# A nanobody against an ASCH domain from Micrococcales

A proline in a loop, set between an aspartate and an alanine, was the landmark of this site on an ASCH domain-containing protein from Micrococcales. The surface also included a glutamine-rich stretch near the N-terminus and a strand bearing a glutamate. The binder was a 112-residue nanobody.

Target sequence: MPVQQQVIEFHPRHRAAVLNGTKTLTVRWNEAITVGAAWLAFDPAGREMLDGVVLKIQRFPLNKLTAAAVRAPENTDMAEYVRQLRENYYPSMPTDALLDVVHFRIQGPQHR

Starting nanobody: EVQLVESGGGLVQAGGSLRLSCVASGITYPLTSMAWYRQPPGNERDWVATILTRRTFYADSVKGRFTVSRDNAKNTLYLQMNSLEPEDTATYYCWDMSSRIWGQGTLVTVSS

Predicted structure:
Amino acid sequence: MPVQQQVIEFHPRHRAAVLNGTKTLTVRWNEAITVGAAWLAFDPAGREMLDGVVLKIQRFPLNKLTAAAVRAPENTDMAEYVRQLRENYYPSMPTDALLDVVHFRIQGPQHR
Amino acid sequence: EVQLVESGGGLVQAGGSLRLSCVASGITYPLTSMAWYRQPPGNERDWVATILTRRTFYADSVKGRFTVSRDNAKNTLYLQMNSLEPEDTATYYCWDMSSRIWGQGTLVTVSS
């Protein structure tokens, strides 16, 4: 019986960092992401998905998101971080949004 | 078991429109990550369009003419095809990225 796994989309530029384990966190708004197995997708056709797992999800009000929470350098301009997140991905994100900090990793050998 | 059933194919004159449907059953995650592929006679399956949670993607050959959408209440994926050309003649398949299951296909024939 096939097991349905959630799909988490990433920009193709992140594939190498996800594969080598240096990117293990992503910030999302209003997405149905849960703890557990996930396909990590890096192309529109979905042919080269990686097998991953969501380990935990931390939820923050937008105005409480810190550099530490997203594993960014301490001097990161978090207003600019949030502005880019809204502009690039979530133009309708309200000022009282709750953001999910999604912790994940790849699992097992990928693609043979 | 996830099953996908396409419908809405048929014979249409060039310049015409069709709307394809793909009804999904046995889904345990939201229907958020789906794609349309097509297989022209005597050719391999080609990617057409993908719908993710908040983004859609289209092959260059169909941009501006095709629109992918979904109705989660009906577990249904749609492909609206406008300004059809003879080169759009193919069997159209939906594909669920979460389960990696294909539908059976629906034939679209565009006559000149």
């Amino acid at each position: 019986m096939p097991v349905q796994q959630q799909v988490i989309e990433f920009h193709p530029r992140h594939r190498a960092a996800v594969l080598n384990g240096t990117k293990t966190l992503t910030v999302r708004w209003n997405e149905a992401i849960t703890v557990g197995a996930a396909w990590l997708a890096f192309d529109p056709a979905g042919r080269e998905m990686l097998d991953g797992v969501v380990l935990k999800i931390q939820r923050f009000p937008l105005n409480k998101l810190t550099a530490a929470a997203v594993r960014a350098p301490e001097n990161t301009d978090m207003a600019e971080y949030v502005r880019q997140l809204r502009e690039n991905y979530y133009p309708s994100m309200p000022t009282d949004a709750l953001l999910d900090v999604v912790h994940f990793r790849i699992q097992g050998p990928q693609h043979r | 078991e996830v099953q996908l059933v396409e419908s809405g194919g048929g014979l249409v004159q060039a310049g015409g429109s069709l709307r394809l449907s793909c009804v999904a059953s046995g889904i345990t995650y939201p229907l958020t990550s789906m794609a349309w592929y097509r297989q022209p006679p005597g050719n391999e399956r080609d990617w057409v369009a993908t719908i993710l949670t908040r983004r859609t993607f289209y092959a260059d050959s169909v941009k501006g003419r095709f629109t992918v959408s979904r109705d989660n209440a009906k577990n249904t994926l749609y492909l609206q095809m406008n300004s059809l050309e003879p080169e759009d003649t193919a069997t159209y398949y939906c594909w669920d990225m979460s389960s990696r299951i294909w539908g059976q296909g629906t034939l679209v024939t565009v006559s000149s």

All structures and binding outcomes described here came from computation, and none from measurement. Residues are numbered sequentially along each chain, not by an antibody scheme.

Initially, the binder's CDR1 lay against target Gln4 and Gln5, and CDR2 reached target Glu9, Glu31 and Pro44. CDR3 paired with the backbone of target Gln5 and rested on target Val7, Trp39 and Met49. Each mutant was made from the running best and compared with it.

## 1. Phe57 and Asp96

Changing phenylalanine 57 to histidine in CDR2 and aspartate 96 to leucine in CDR3 was predicted to be harmless. Histidine, another flat ring, kept the contact with target Pro44, and position 96 had only grazed target Gln4. Target Glu9 lost its salt bridge to binder Arg55 but gained a hydrogen bond from binder Ser33, which may have compensated.

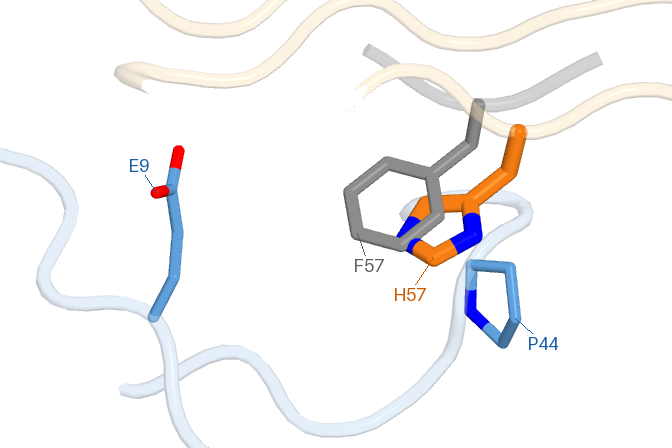
Phenylalanine 57 to histidine near target Glu9 and Pro44, with the old side chain gray, the new one orange and target residues blue. Only one of the repeated predictions is pictured each time, with dashes for its possible hydrogen bonds; the description keeps to bonds found in a majority of the models.

## 2. Phe57, Trp95 and Asp96

Phenylalanine 57 to tryptophan, tryptophan 95 to arginine and aspartate 96 to glycine gave a far poorer predicted binder. No reliable pose emerged. Trp95 had lain against target Gly46, and a flexible, charged arginine may have been a poor replacement for its broad ring, although the other substitutions could also have been responsible.

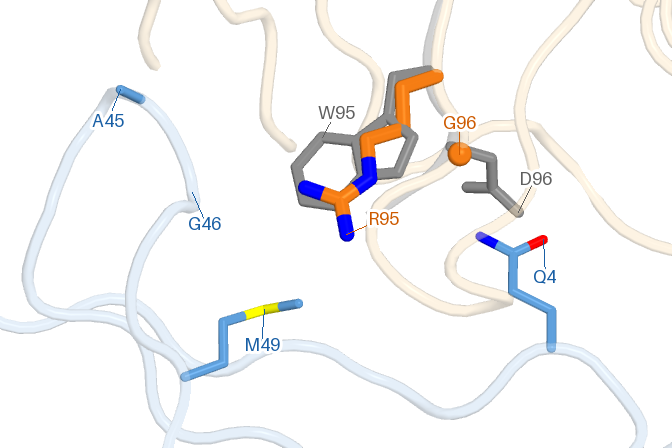
Tryptophan 95 to arginine and aspartate 96 to glycine, with target Gln4, Ala45, Gly46 and Met49.

## 3. Pro30, Thr53 and Ser98

Proline 30 to glycine, threonine 53 to proline and serine 98 to arginine were together expected to reduce affinity sharply. Ser98 in CDR3 had hydrogen-bonded to target Gln5 and Trp39. Arginine kept the backbone pairing with Gln5 and leaned on target Gln6, but lost the serine's other bonds. CDR1 contacts also thinned, and removing one proline while adding another may have disturbed the loops.

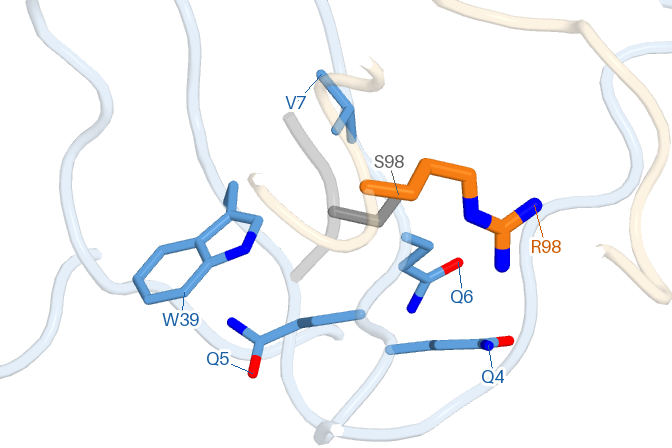
Serine 98 to arginine, with target Gln4 to Val7 and Trp39.

## 4. Ser33 and Asp96

With serine 33 to glutamate and aspartate 96 to phenylalanine, the modelled interface deteriorated severely. The mutant could not be placed with confidence. Ser33 in CDR1 had sat against target Val7, so a larger, charged residue there may have been crowded or repelled by target Glu9. The bulk of Phe96 was another possible cause.

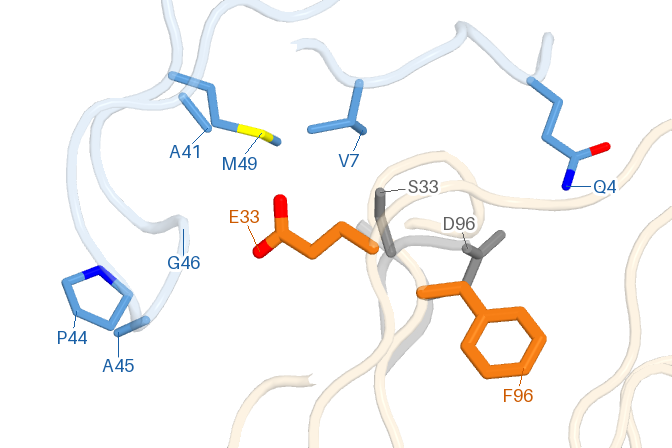
Serine 33 to glutamate and aspartate 96 to phenylalanine, laid onto the earlier design's pose near target Gln4, Val7 and Pro44 to Gly46.

## 5. Arg55 and Ser99

Arginine 55 to tyrosine, paired with serine 99 to asparagine, was predicted to be very harmful and left no dependable pose. Ser99 had only brushed the target's N-terminus, whereas Arg55 had formed a salt bridge with target Glu9. Yet the first mutant had lost that bridge without penalty, so its loss alone was an incomplete explanation.

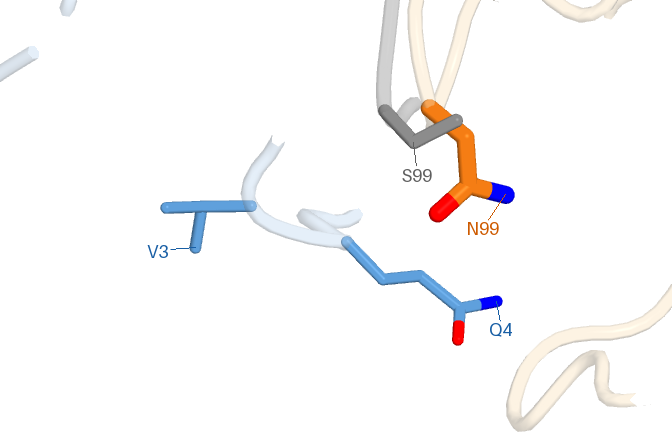
Serine 99 to asparagine, with target Val3 and Gln4.

## 6. Ile27, Tyr29 and Ser99

Isoleucine 27 to glutamate, tyrosine 29 to leucine and serine 99 to aspartate left predicted binding essentially unchanged. Leu29 packed on target Met1 and Gln4 without the tyrosine's hydrogen bond, and Glu27 made no lasting contact. Binder Thr28 lost its bonds to target Gln4, while Asp99 formed a new one. This flexible-looking end of the target seemed to accept alternative partners.

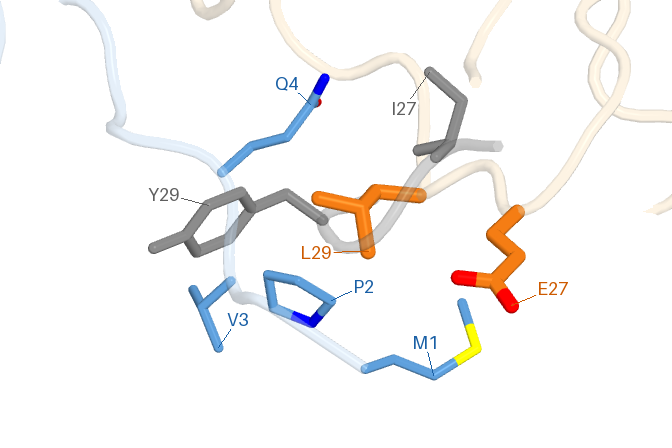
Tyrosine 29 to leucine and isoleucine 27 to glutamate near target Met1 to Gln4, with the old binder laid onto the new pose.

## 7. Ile27 and Arg100

Isoleucine 27 to valine and arginine 100 to serine were predicted to diminish binding greatly. Ile27 had been peripheral, but Arg100 in CDR3 had packed on target Trp39 and Met49, and serine reached neither. Arginine's long chain and flat tip can cover such nonpolar surfaces, making its removal the likelier cause, though CDR1 also lost contacts.

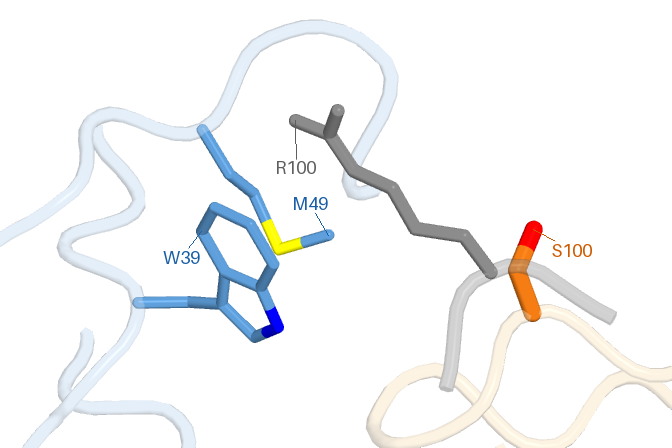
Arginine 100 to serine, with target Trp39 and Met49.

## 8. Leu52, Arg54 and Ser98

Leucine 52 to tyrosine, arginine 54 to tyrosine and serine 98 to asparagine produced a better predicted binder. Tyr52 kept the packing on target Glu9 and added a hydrogen bond to the backbone of target Asp43. Tyr54 gave up a salt bridge with target Glu31 but spread over target Trp29 to Glu31 and Tyr90, hydrogen-bonding to Asn30. Asn98 preserved the bonds to target Gln5. The broader CDR2 surface plausibly helped, and all three substitutions entered the running best.

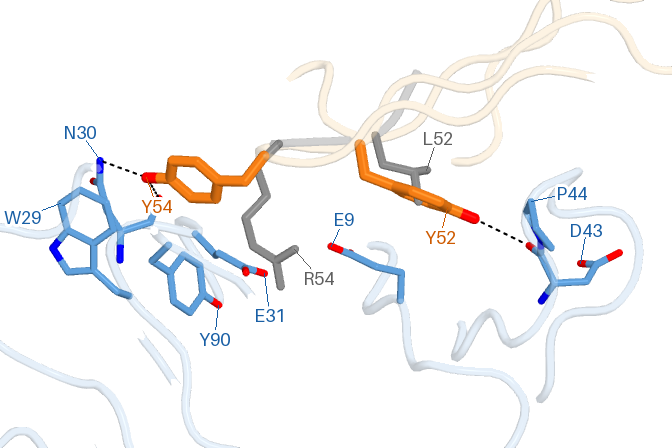
Arginine 54 and leucine 52 to tyrosine, with target Glu9, Trp29 to Glu31, Asp43, Pro44 and Tyr90.

## 9. Gly26 and Arg55

Glycine 26 to aspartate and arginine 55 to lysine were expected to reduce affinity. The backbone hydrogen bond from Gly26 in CDR1 to target Gln4 disappeared, perhaps because aspartate could not adopt glycine's conformation. Lysine kept the positive charge but settled on target Tyr89 instead of pairing with Glu9. Either loss could have contributed.

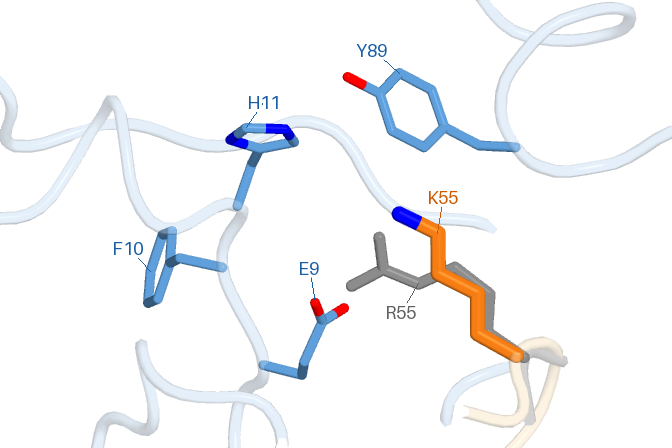
Arginine 55 to lysine, with target Glu9, Phe10, His11 and Tyr89.

## 10. Thr32 and Tyr52

The modelled interface deteriorated with threonine 32 to tryptophan and tyrosine 52 to methionine. Methionine still touched target Glu9 but lacked both the ring and the bond to the backbone of target Asp43. Trp32 found no steady partner, so its bulk apparently offered nothing in return.

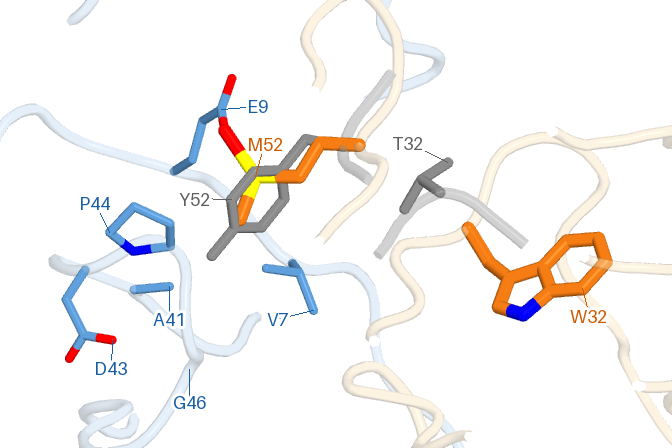
Tyrosine 52 to methionine and threonine 32 to tryptophan, with target Val7, Glu9, Ala41, Asp43, Pro44 and Gly46.

## 11. Gly26, Tyr52 and Asn98

Glycine 26 to asparagine, tyrosine 52 to proline and asparagine 98 to aspartate made a much poorer predicted binder. Its pose was uncertain. The original residues had hydrogen-bonded to target Gln4, Asp43 and Gln5, respectively, so separate anchors were altered at once. Proline may also have distorted CDR2.

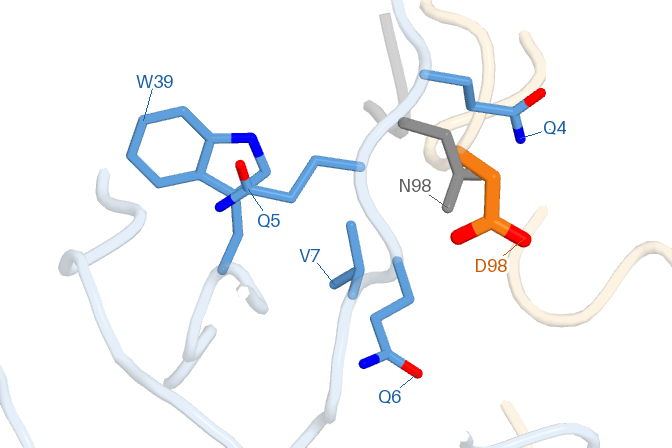
Asparagine 98 to aspartate, with target Gln4 to Val7 and Trp39.

## 12. Trp95 and Arg100

Tryptophan 95 to threonine and arginine 100 to methionine were predicted to be strongly harmful. No convincing complex formed. Threonine probably could not replace the ring against target Gly46, and methionine lacked the arginine's flat, charged tip for the patch at target Trp39 and Met49. Their separate costs remained unknown.

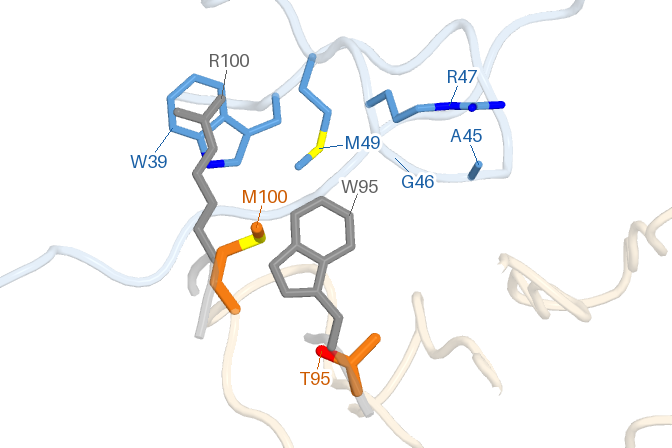
Arginine 100 to methionine and tryptophan 95 to threonine, with target Trp39, Ala45 to Arg47 and Met49.

## 13. Thr28, Tyr52 and Asn98

A large fall in affinity was expected from threonine 28 to glutamine, tyrosine 52 to lysine and asparagine 98 to leucine. The binder had no trustworthy placement. Thr28 and Asn98 had supplied hydrogen bonds to target Gln4 and Gln5, and a leucine side chain can make none. Lysine might have complemented target Glu9, but any such benefit failed to rescue the combination.

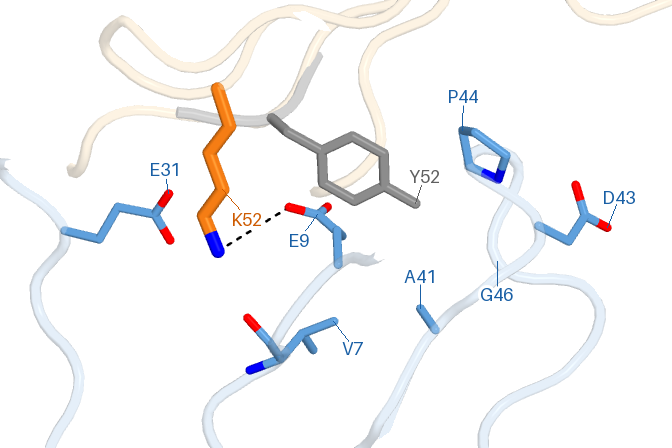
Tyrosine 52 to lysine, with target Val7, Glu9, Glu31, Ala41, Asp43, Pro44 and Gly46.

## 14. Ile27, Thr50 and Asn98

Isoleucine 27 to glutamine, threonine 50 to serine and asparagine 98 to aspartate were predicted to diminish binding markedly. Gln27 stayed peripheral. Ser50 in CDR2 kept the hydrogen bond to target Pro44 but, lacking a methyl group, lost the packing. Asp98 retained only the backbone pairing with target Gln5, probably because a carboxylate cannot donate a hydrogen bond as serine and asparagine can.

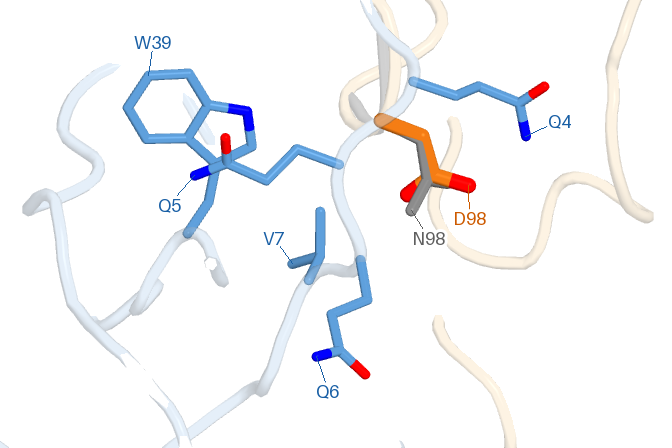
Asparagine 98 to aspartate beside target Gln4, Gln5, Gln6, Val7 and Trp39.

## 15. Tyr52, Phe57 and Asn98

Tyrosine 52 to phenylalanine, phenylalanine 57 to alanine and asparagine 98 to serine were neutral for predicted binding. Phe52 lost the bond to target Asp43 but packed on Glu9 and Pro44, suggesting that the ring mattered more than the hydroxyl. Even alanine at 57 still touched target Pro44. Ser98 kept the bonds to target Gln5 and regained one to Trp39.

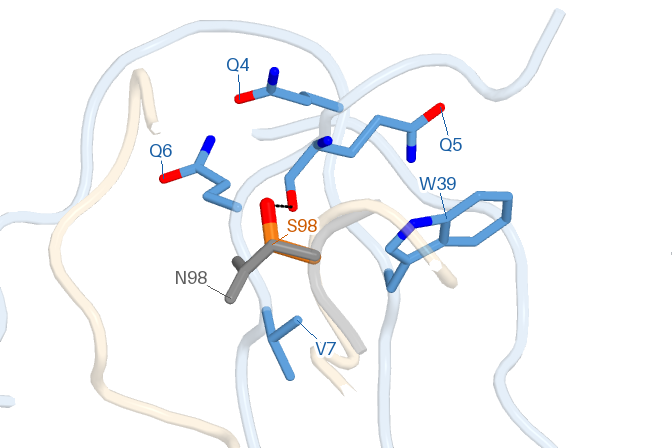
Asparagine 98 to serine, with target Gln4 to Val7 and Trp39.

## 16. Tyr29, Thr50 and Tyr54

Tyrosine 29 to arginine, threonine 50 to isoleucine and tyrosine 54 to tryptophan yielded a poorer predicted binder. Arg29 left the target's glutamines, and neighboring CDR1 bonds to Gln4 vanished. Ile50 packed on target Pro44 but had no hydroxyl to bond with its backbone. Trp54 moved from around target Asn30 to Phe10, His11 and Tyr89. New bonds from binder Thr32 and Ser33 to target Glu9 evidently did not compensate.

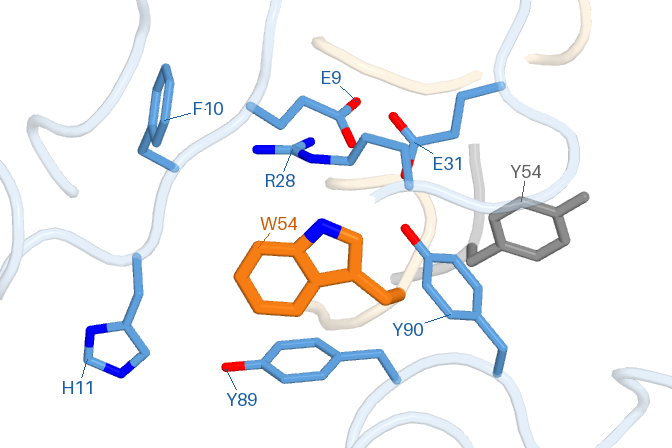
Tyrosine 54 to tryptophan, with target Glu9 to His11, Arg28, Glu31, Tyr89 and Tyr90.

## 17. Leu31 and Tyr54

Leucine 31 to asparagine and tyrosine 54 to arginine were expected to enhance affinity. The restored Arg54 formed a salt bridge and a backbone hydrogen bond with target Glu9 and packed on target Glu31, Tyr89 and Tyr90. These acidic and aromatic partners may have outweighed the like charge of target Arg28. Asn31 in CDR1 only skimmed the target, while binder Tyr52 gained target Val7 and Ala41. Both substitutions joined the running best.

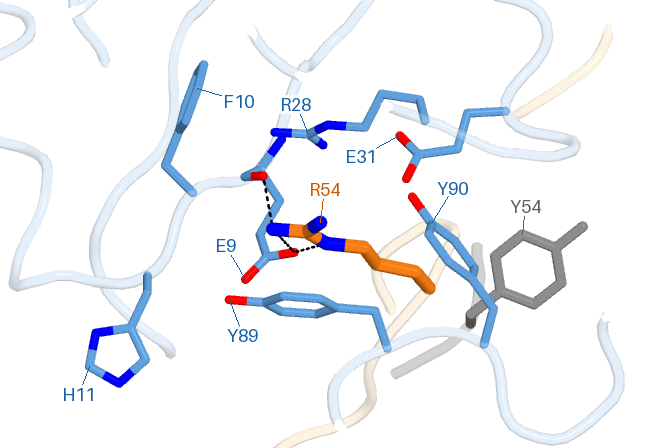
Tyrosine 54 to arginine, with target Glu9 to His11, Arg28, Glu31, Tyr89 and Tyr90.

## 18. Tyr29 and Arg55

Tyrosine 29 to arginine and arginine 55 to proline were predicted to be harmless. This time Arg29 lay along target Gln4, Gln5 and Gln6, so its earlier detachment apparently depended on context. Arg55 had by now been resting on target Tyr89, and its replacement by proline, which packed on target Glu9, sacrificed no salt bridge.

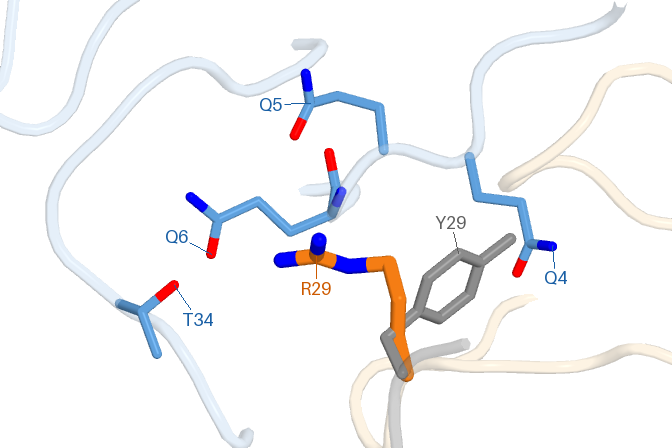
Tyrosine 29 to arginine, with target Gln4, Gln5, Gln6 and Thr34.

## 19. Thr32 and Tyr52

With threonine 32 to asparagine and tyrosine 52 to tryptophan, the modelled interface improved. Trp52 gave up target Val7 and the hydrogen bond to Asp43, but covered target Glu9 and the whole stretch from Ala41 to Pro44. Binder Ser33 gained a bond to target Glu9, and framework Trp47 one to the backbone of Pro44. Asn32 made no steady contact, so the larger ring was the likelier contributor. Both substitutions were kept.

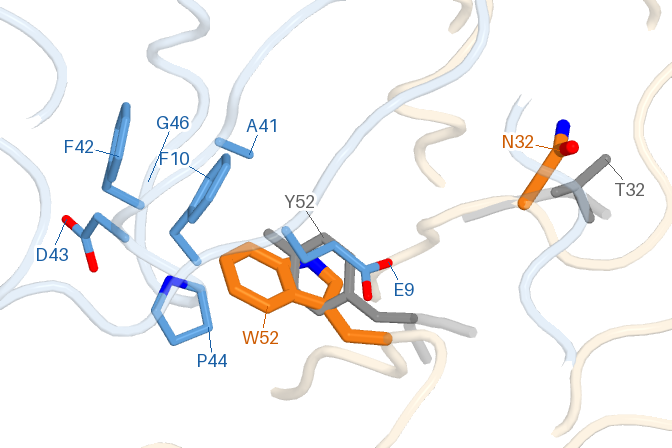
Tyrosine 52 to tryptophan and threonine 32 to asparagine, with target Glu9, Phe10, Ala41 to Pro44 and Gly46.

## What the target asked of a binder

Mutant 19 was the best overall, a far better predicted binder than the start, with a confidently modelled interface. It differed from the starting nanobody at Asn31, Asn32, Trp52 and Asn98.

Final sequence: EVQLVESGGGLVQAGGSLRLSCVASGITYPNNSMAWYRQPPGNERDWVATIWTRRTFYADSVKGRFTVSRDNAKNTLYLQMNSLEPEDTATYYCWDMNSRIWGQGTLVTVSS

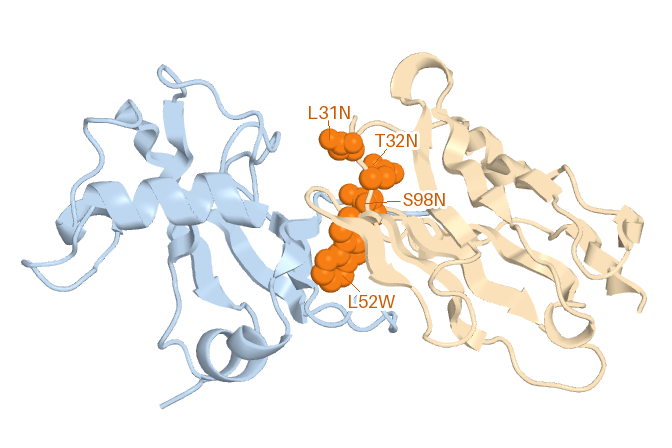
The final complex, with the target pale blue, the binder pale orange and side chains that differ from the start as orange spheres.

Substitutions were always tested in groups, so preferences at single positions remained inferences. The predictions favored an aromatic ring at binder position 52, especially tryptophan, spanning target Glu9 and Ala41 to Pro44. Thr50 supplied both packing and a hydrogen bond at target Pro44. Arg54 suited the acidic and aromatic patch, finishing with a salt bridge to target Glu31 and packing on Tyr89 and Tyr90, while binder Ser33 and Thr53 bonded to target Glu9.

In CDR3, the predictions favored a small, neutral hydrogen-bond donor at 98, serine or asparagine, facing the backbone of target Gln5. They also favored retaining Trp95 against the target loop at Gly46 and Arg47, and Arg100 across target Trp39 and Met49. In CDR1, Gly26 and Thr28 held target Gln4, whereas positions 29 and 57 of the binder tolerated quite different side chains.

The changes to avoid were those found only in poorer predicted binders, notably glutamate at 33, methionine, proline or lysine at 52, arginine, aspartate or leucine at 98, and the tested replacements of Gly26, Thr50, Trp95 and Arg100.